# Side-chain replacements in a minibinder against an HTH hxlR-type domain-containing protein

The binder covered a largely helical surface of its target, an HTH hxlR-type domain-containing protein. There, aromatic and small side chains lay among charged ones, bordered by strand residues and the target's N-terminal segment. The starting design was a helical minibinder of 85 residues.

Target sequence: MAMLSHMPRRSYDQYCAVARALDAVGERWSLLIVRELLDGPRRYTDLHADLPGVSTDILATRLKQLEGEGVVERRKLERPANAVVYQLTERGLRLRRVVDALGAWGLDDLGEPRPTDAVREHWVTGGPSVAPTG

Starting binder sequence: MSIKERIREEIEFDRRKLARTKRILANRDSPEFQRAFDEFKAAIGETGPSLDNPEQRAEFIDFLEMLIDIYGEMIEYLRRKLAAA

All structures and binding outcomes here were computed, and none came from an assay. Each candidate was made from the baseline, the best design so far, and compared with it.

## 1. D62T

The D62T variant showed reduced predicted binding to the target. In helix 3, binder Asp62 had formed salt bridges with target Lys64 and Arg74, despite lying near the like-charged Glu67. Neutral threonine made no lasting contact. Binder Asp69 picked up the bridge to Arg74, but packing on target Met3 and Leu4 diminished. The acid at position 62 appeared useful, and it stayed.

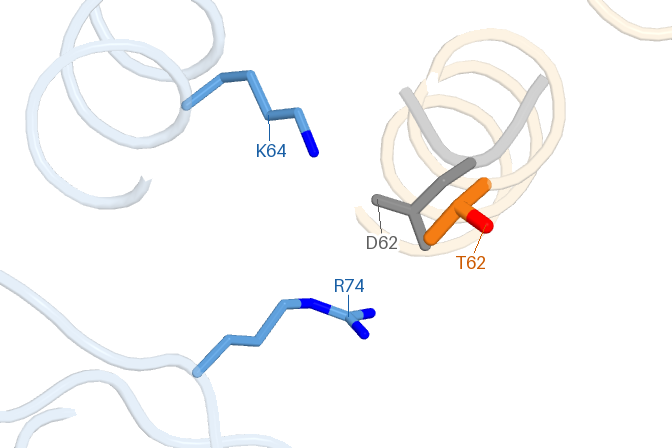
D62T, with the old side chain in gray, the new one in orange, and target Lys64 and Arg74 in blue. Here and below, any dashes link polar atoms that lie close in one sampled model; the text counts only contacts that most of the models share.

## 2. G72D

In the G72D variant, the binder's modelled hold on the target was essentially unchanged. Neither glycine nor aspartate at this helix 3 position engaged the target steadily, which probably explains why the added charge mattered little. The replacement was not kept.

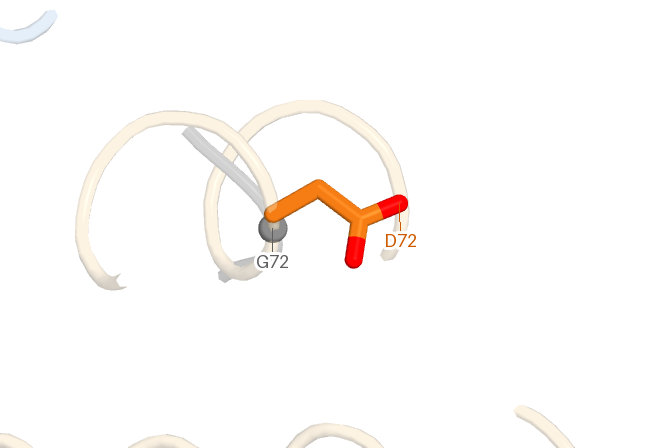
G72D, with no target residue near enough to be drawn.

## 3. M74K

The M74K variant was dropped, as it was predicted to bind far worse. Binder Met74, in helix 3, had nestled against target Tyr44, Thr45 and His48. With lysine, the binder could not be placed reliably, so no new contacts could be read. A likely cause was the cost of putting a charge where a flexible, nonpolar side chain had covered aromatic rings.

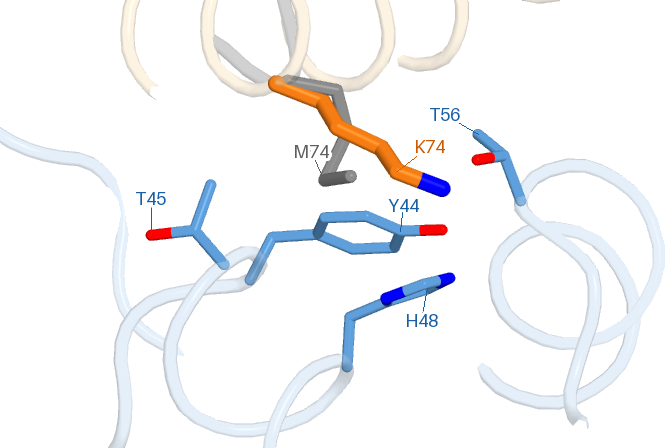
M74K laid onto the baseline pose, beside target Tyr44, Thr45, His48 and Thr56.

## 4. E73V

Compared with the baseline, E73V produced about equivalent computed binding. Binder Glu73, in helix 3, had only grazed target Tyr44, Thr45 and Val84. Valine packed against the first two, but that extra contact brought no clear benefit, and glutamate stayed.

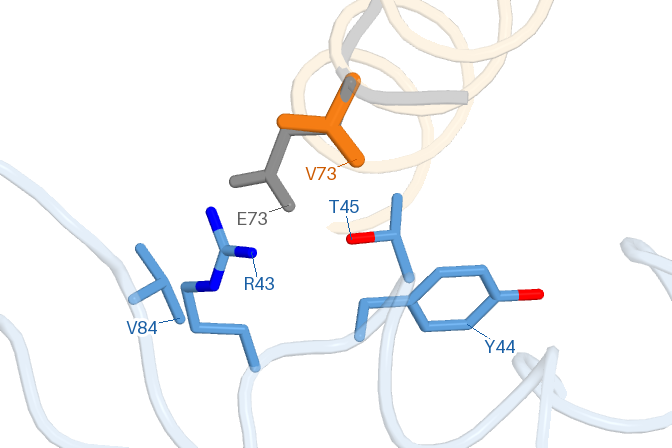
E73V beside target Arg43, Tyr44, Thr45 and Val84.

## 5. A43E and Q56E

The variant carrying A43E and Q56E showed greatly reduced predicted binding. Binder Ala43, in helix 2, had rested on target Leu4 and made a backbone hydrogen bond to Gln65. Glutamate there lay against target Thr61 instead, while binder position 56, in helix 3, had no steady contact before or after.

The pose shifted, costing binder Glu59 its salt bridge to target Lys64, and binder Phe40 and Phe63 their packing on Leu4. Crowding at position 43 was plausible, though neither replacement was tested alone. The pair was discarded.

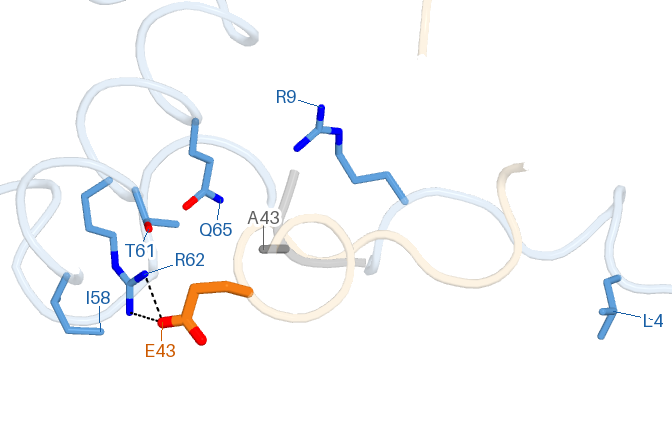
A43E among target Leu4, Arg9, Thr61 and Gln65.

## 6. E73Y

In the E73Y variant, the binder's modelled hold was weaker. Like the glutamate before it in helix 3, tyrosine merely brushed target Tyr44, Thr45 and Val84. The contacts did not explain the decline, and the baseline stood.

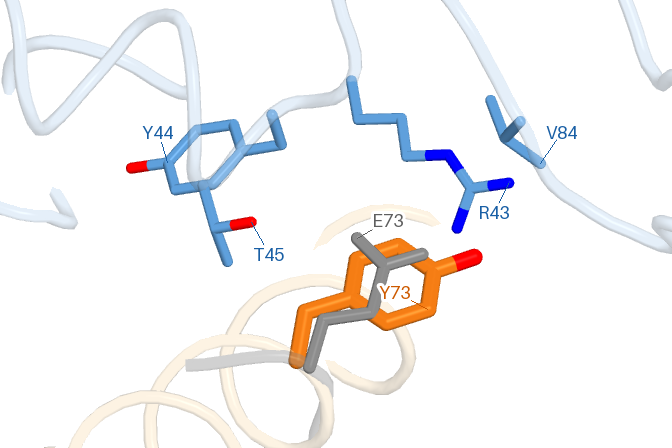
E73Y beside target Arg43, Tyr44, Thr45 and Val84.

## 7. K17Y

The K17Y variant was set aside, being expected to bind worse. From helix 1, binder Lys17 had formed a salt bridge with target Asp57. Tyrosine found no stable partner, and binder Leu64 also came away from target Met3. Losing the charge pair was the simplest explanation.

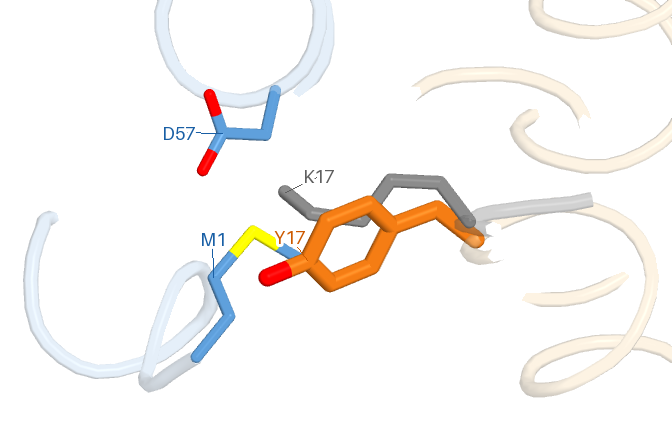
K17Y with target Met1 and Asp57.

## 8. Y71L and E73Q

Y71L and E73Q together produced far looser predicted binding than the baseline. In helix 3, binder Tyr71 had packed against target Thr56 and hydrogen-bonded to Asp57. Leucine preserved the packing but had no hydroxyl for the bond, and binder Gln73 only skimmed target Thr45. Binder Lys17 gained packing on Asp57, while binder Met66 left target Lys64. The missing hydrogen bond may have contributed, but the two replacements could not be separated. Neither was kept.

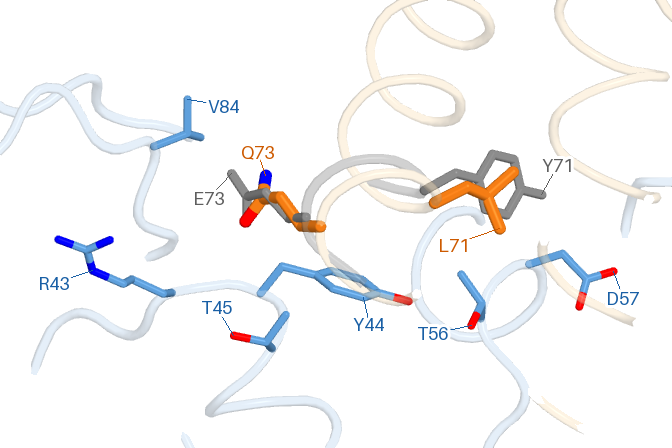
Y71L and E73Q with target Tyr44, Thr45, Thr56 and Asp57.

## 9. Y71R

The Y71R variant showed reduced computed binding. Locally, arginine looked well suited: it still packed against target Thr56, added a hydrogen bond to it, and met Asp57 with a salt bridge. Elsewhere, binder Phe40 and Ala43 lost their packing on target Leu4, and binder Met66 lost target Lys64, against which binder Glu59 now packed. Tyrosine's rigid ring perhaps supported the overall fit better than a flexible charged chain, and it was retained.

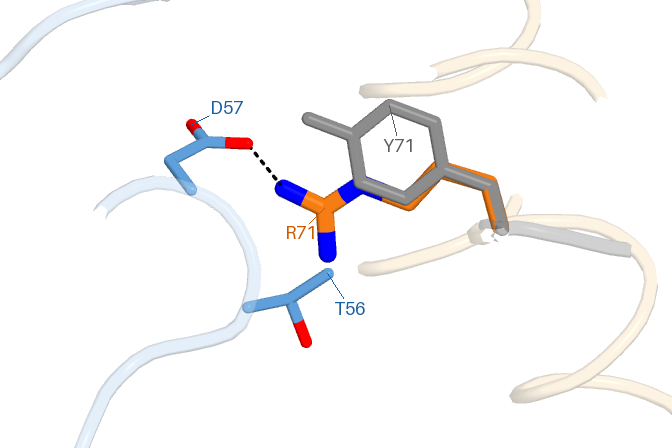
Y71R with target Thr56 and Asp57.

## 10. E46L

In the E46L variant, the binder's predicted hold was stronger. Binder Glu46, in the loop after helix 2, had made no persistent contact. Leucine packed against target Leu4, Met7 and Arg9, and the pose shifted. Binder Gly45 and Thr47 gained backbone-to-backbone hydrogen bonds with target Arg10 and Pro8, respectively. Binder Ile44 took up packing on target Leu4 as binder Phe40, Ala43 and Phe63 gave it up.

A nonpolar anchor apparently helped the binder's loop pair with the target's N-terminal segment. This candidate became the baseline.

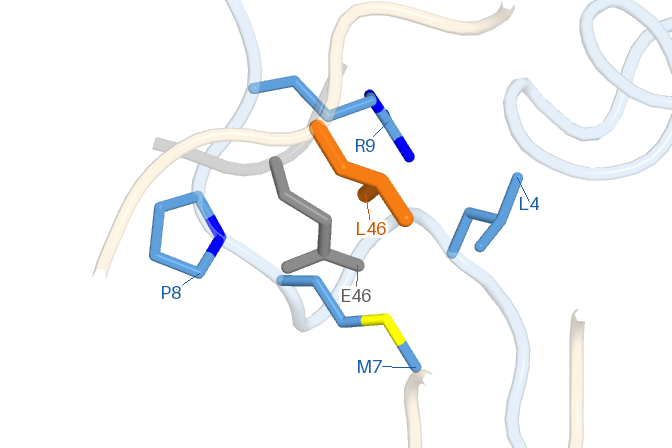
E46L with target Leu4, Met7, Pro8 and Arg9.

## 11. A42G and F63Y

The variant with A42G and F63Y was dropped for worse modelled binding. In helix 2, binder Ala42 had scarcely reached target Arg10, whereas glycine made a backbone hydrogen bond to it. In helix 3, binder Phe63 had covered target Ala60, Thr61 and Lys64, but tyrosine kept only the first two. Binder Met66 also lost target Arg74. Either glycine's flexibility in a helix or the added hydroxyl could have been responsible.

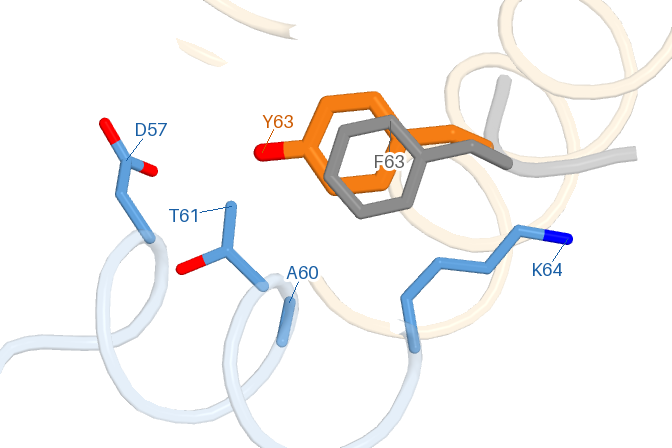
F63Y with target Asp57, Ala60, Thr61 and Lys64.

## 12. M66I

M66I produced looser predicted binding than the baseline. From helix 3, binder Met66 had reached across target Ala60, Leu63, Lys64, Arg74 and Tyr86. Isoleucine retained only Arg74. Binder Ile44 also lost target Gln65, and binder Thr47 lost a hydrogen bond to the backbone of target Pro8. The shorter, branched side chain seemed unable to fill the site, so methionine stayed.

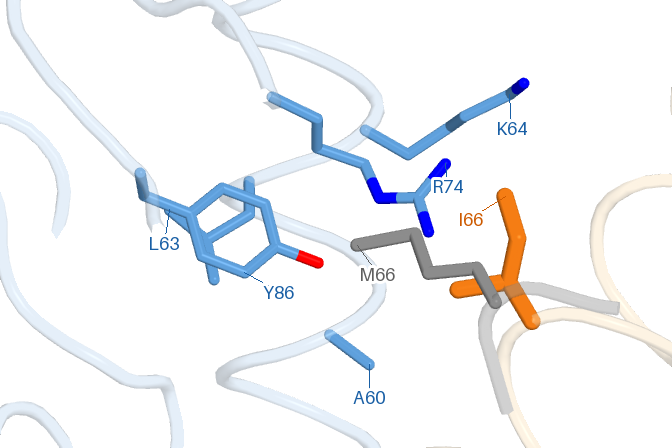
M66I among target Ala60, Leu63, Lys64, Arg74 and Tyr86.

## 13. I44V and D62N

The variant combining I44V and D62N showed sharply reduced computed binding. In helix 2, binder Ile44 had packed against target Leu4 and Gln65, whereas the smaller valine made only a backbone hydrogen bond to target Arg9. Binder Asn62 offered a hydrogen bond to target Lys64 in place of the salt bridges to Lys64 and Arg74. Binder Phe40, Ala43 and Leu46 lost contacts too. The result echoed D62T, although reduced packing may have shared the blame. Neither replacement was kept.

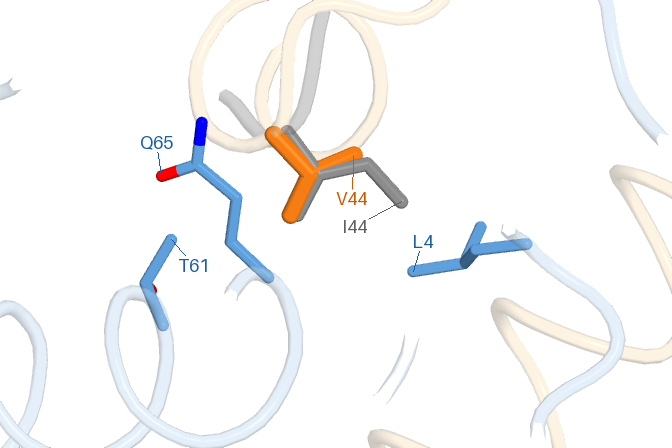
I44V with target Leu4, Thr61 and Gln65.

## 14. F63I and Y71K

With F63I and Y71K, the binder's predicted hold was far weaker. In helix 3, binder Phe63 had lain over target Ala60, Thr61 and Lys64, and binder Tyr71 had engaged target Thr56 and Asp57. No trustworthy pose emerged for the variant. Removing both rings may have stripped away too much packing surface, though their separate shares were unknown. The baseline stood.

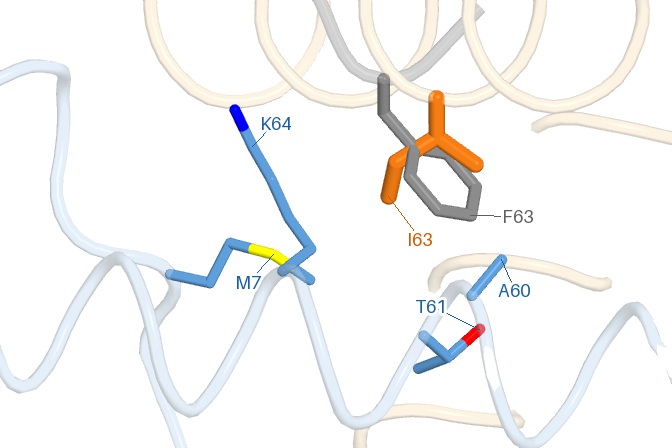
F63I with target Met7, Ala60, Thr61 and Lys64.

## 15. T47W and E73L

The variant with T47W and E73L was discarded, being predicted to bind worse. In the binder's loop, Trp47 kept threonine's backbone pairing with target Pro8. Its packing moved from target Arg9 and Arg10 to Pro8 and Arg9, and its other hydrogen bond moved from the backbone of Pro8 to that of Arg9. In helix 3, binder Leu73 remained peripheral, while binder Met74 and Tyr77 lost target Thr45. With both regions disturbed, the cause stayed unresolved.

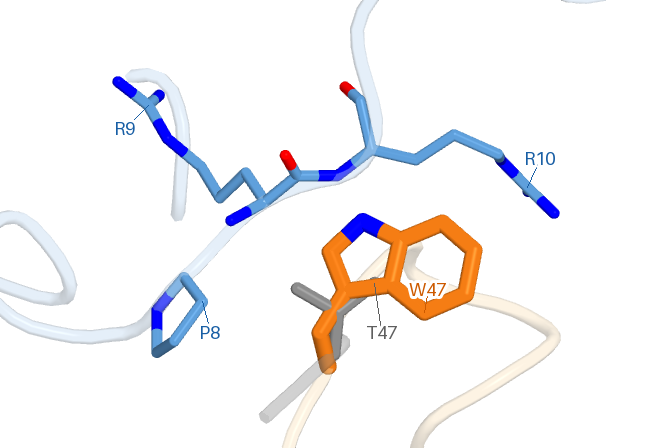
T47W with target Pro8, Arg9 and Arg10.

## 16. I3E and Q56E

I3E and Q56E together produced tighter predicted binding than the baseline. Binder position 3, in helix 1, had no steady target contact with either side chain, and position 56, in helix 3, only grazed target Met7 before and after. The contacts did not explain the gain, and neither replacement could be credited alone. Both were carried forward. Q56E had also appeared in candidate 5, which cast suspicion on A43E there, although the baseline differed.

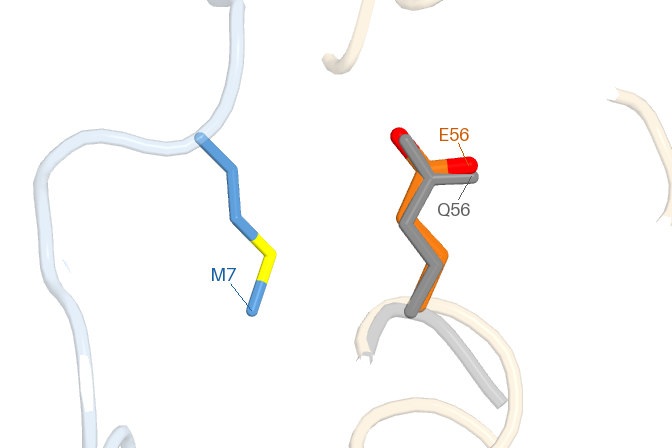
Q56E beside target Met7.

## The resulting design

The best design overall carried I3E, E46L and Q56E. It was predicted to bind far better than the start, with a confidently modelled interface.

Final binder sequence: MSEKERIREEIEFDRRKLARTKRILANRDSPEFQRAFDEFKAAIGLTGPSLDNPEERAEFIDFLEMLIDIYGEMIEYLRRKLAAA

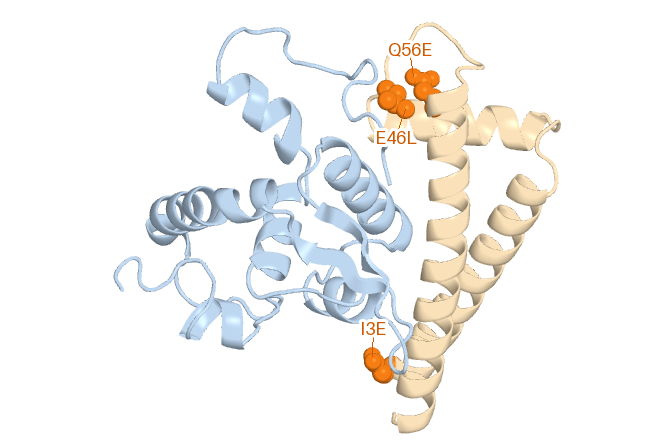
The final complex, with the target in pale blue, the binder in pale orange, and the I3E, E46L and Q56E side chains as orange spheres.

## What this target wanted

The predictions favored a nonpolar and aromatic face on binder helix 3. Binder Phe63 and the long, unbranched Met66 covered the region around target Ala60, while binder Ile70, Met74 and Tyr77 covered the patch around target Tyr44 and Thr45. Of these, Ile70 and Tyr77 were never varied. Tyrosine was preferred at binder position 71, facing target Thr56 and Asp57.

Around that face, the models favored complementary charges: binder Asp62 opposite target Lys64 and Arg74, and binder Lys17 opposite target Asp57. They also favored leucine at binder position 46, against target Met7 and Arg9, with the neighboring loop backbone bonded to target Pro8 and Arg10.

The predictions argued against removing those salt bridges, placing lysine at binder position 74, or shortening Met66 to isoleucine. Less directly, paired replacements cautioned against altering binder Ala43, Ile44 or Phe63. The replacements tried at positions 72 and 73 offered no predicted gain.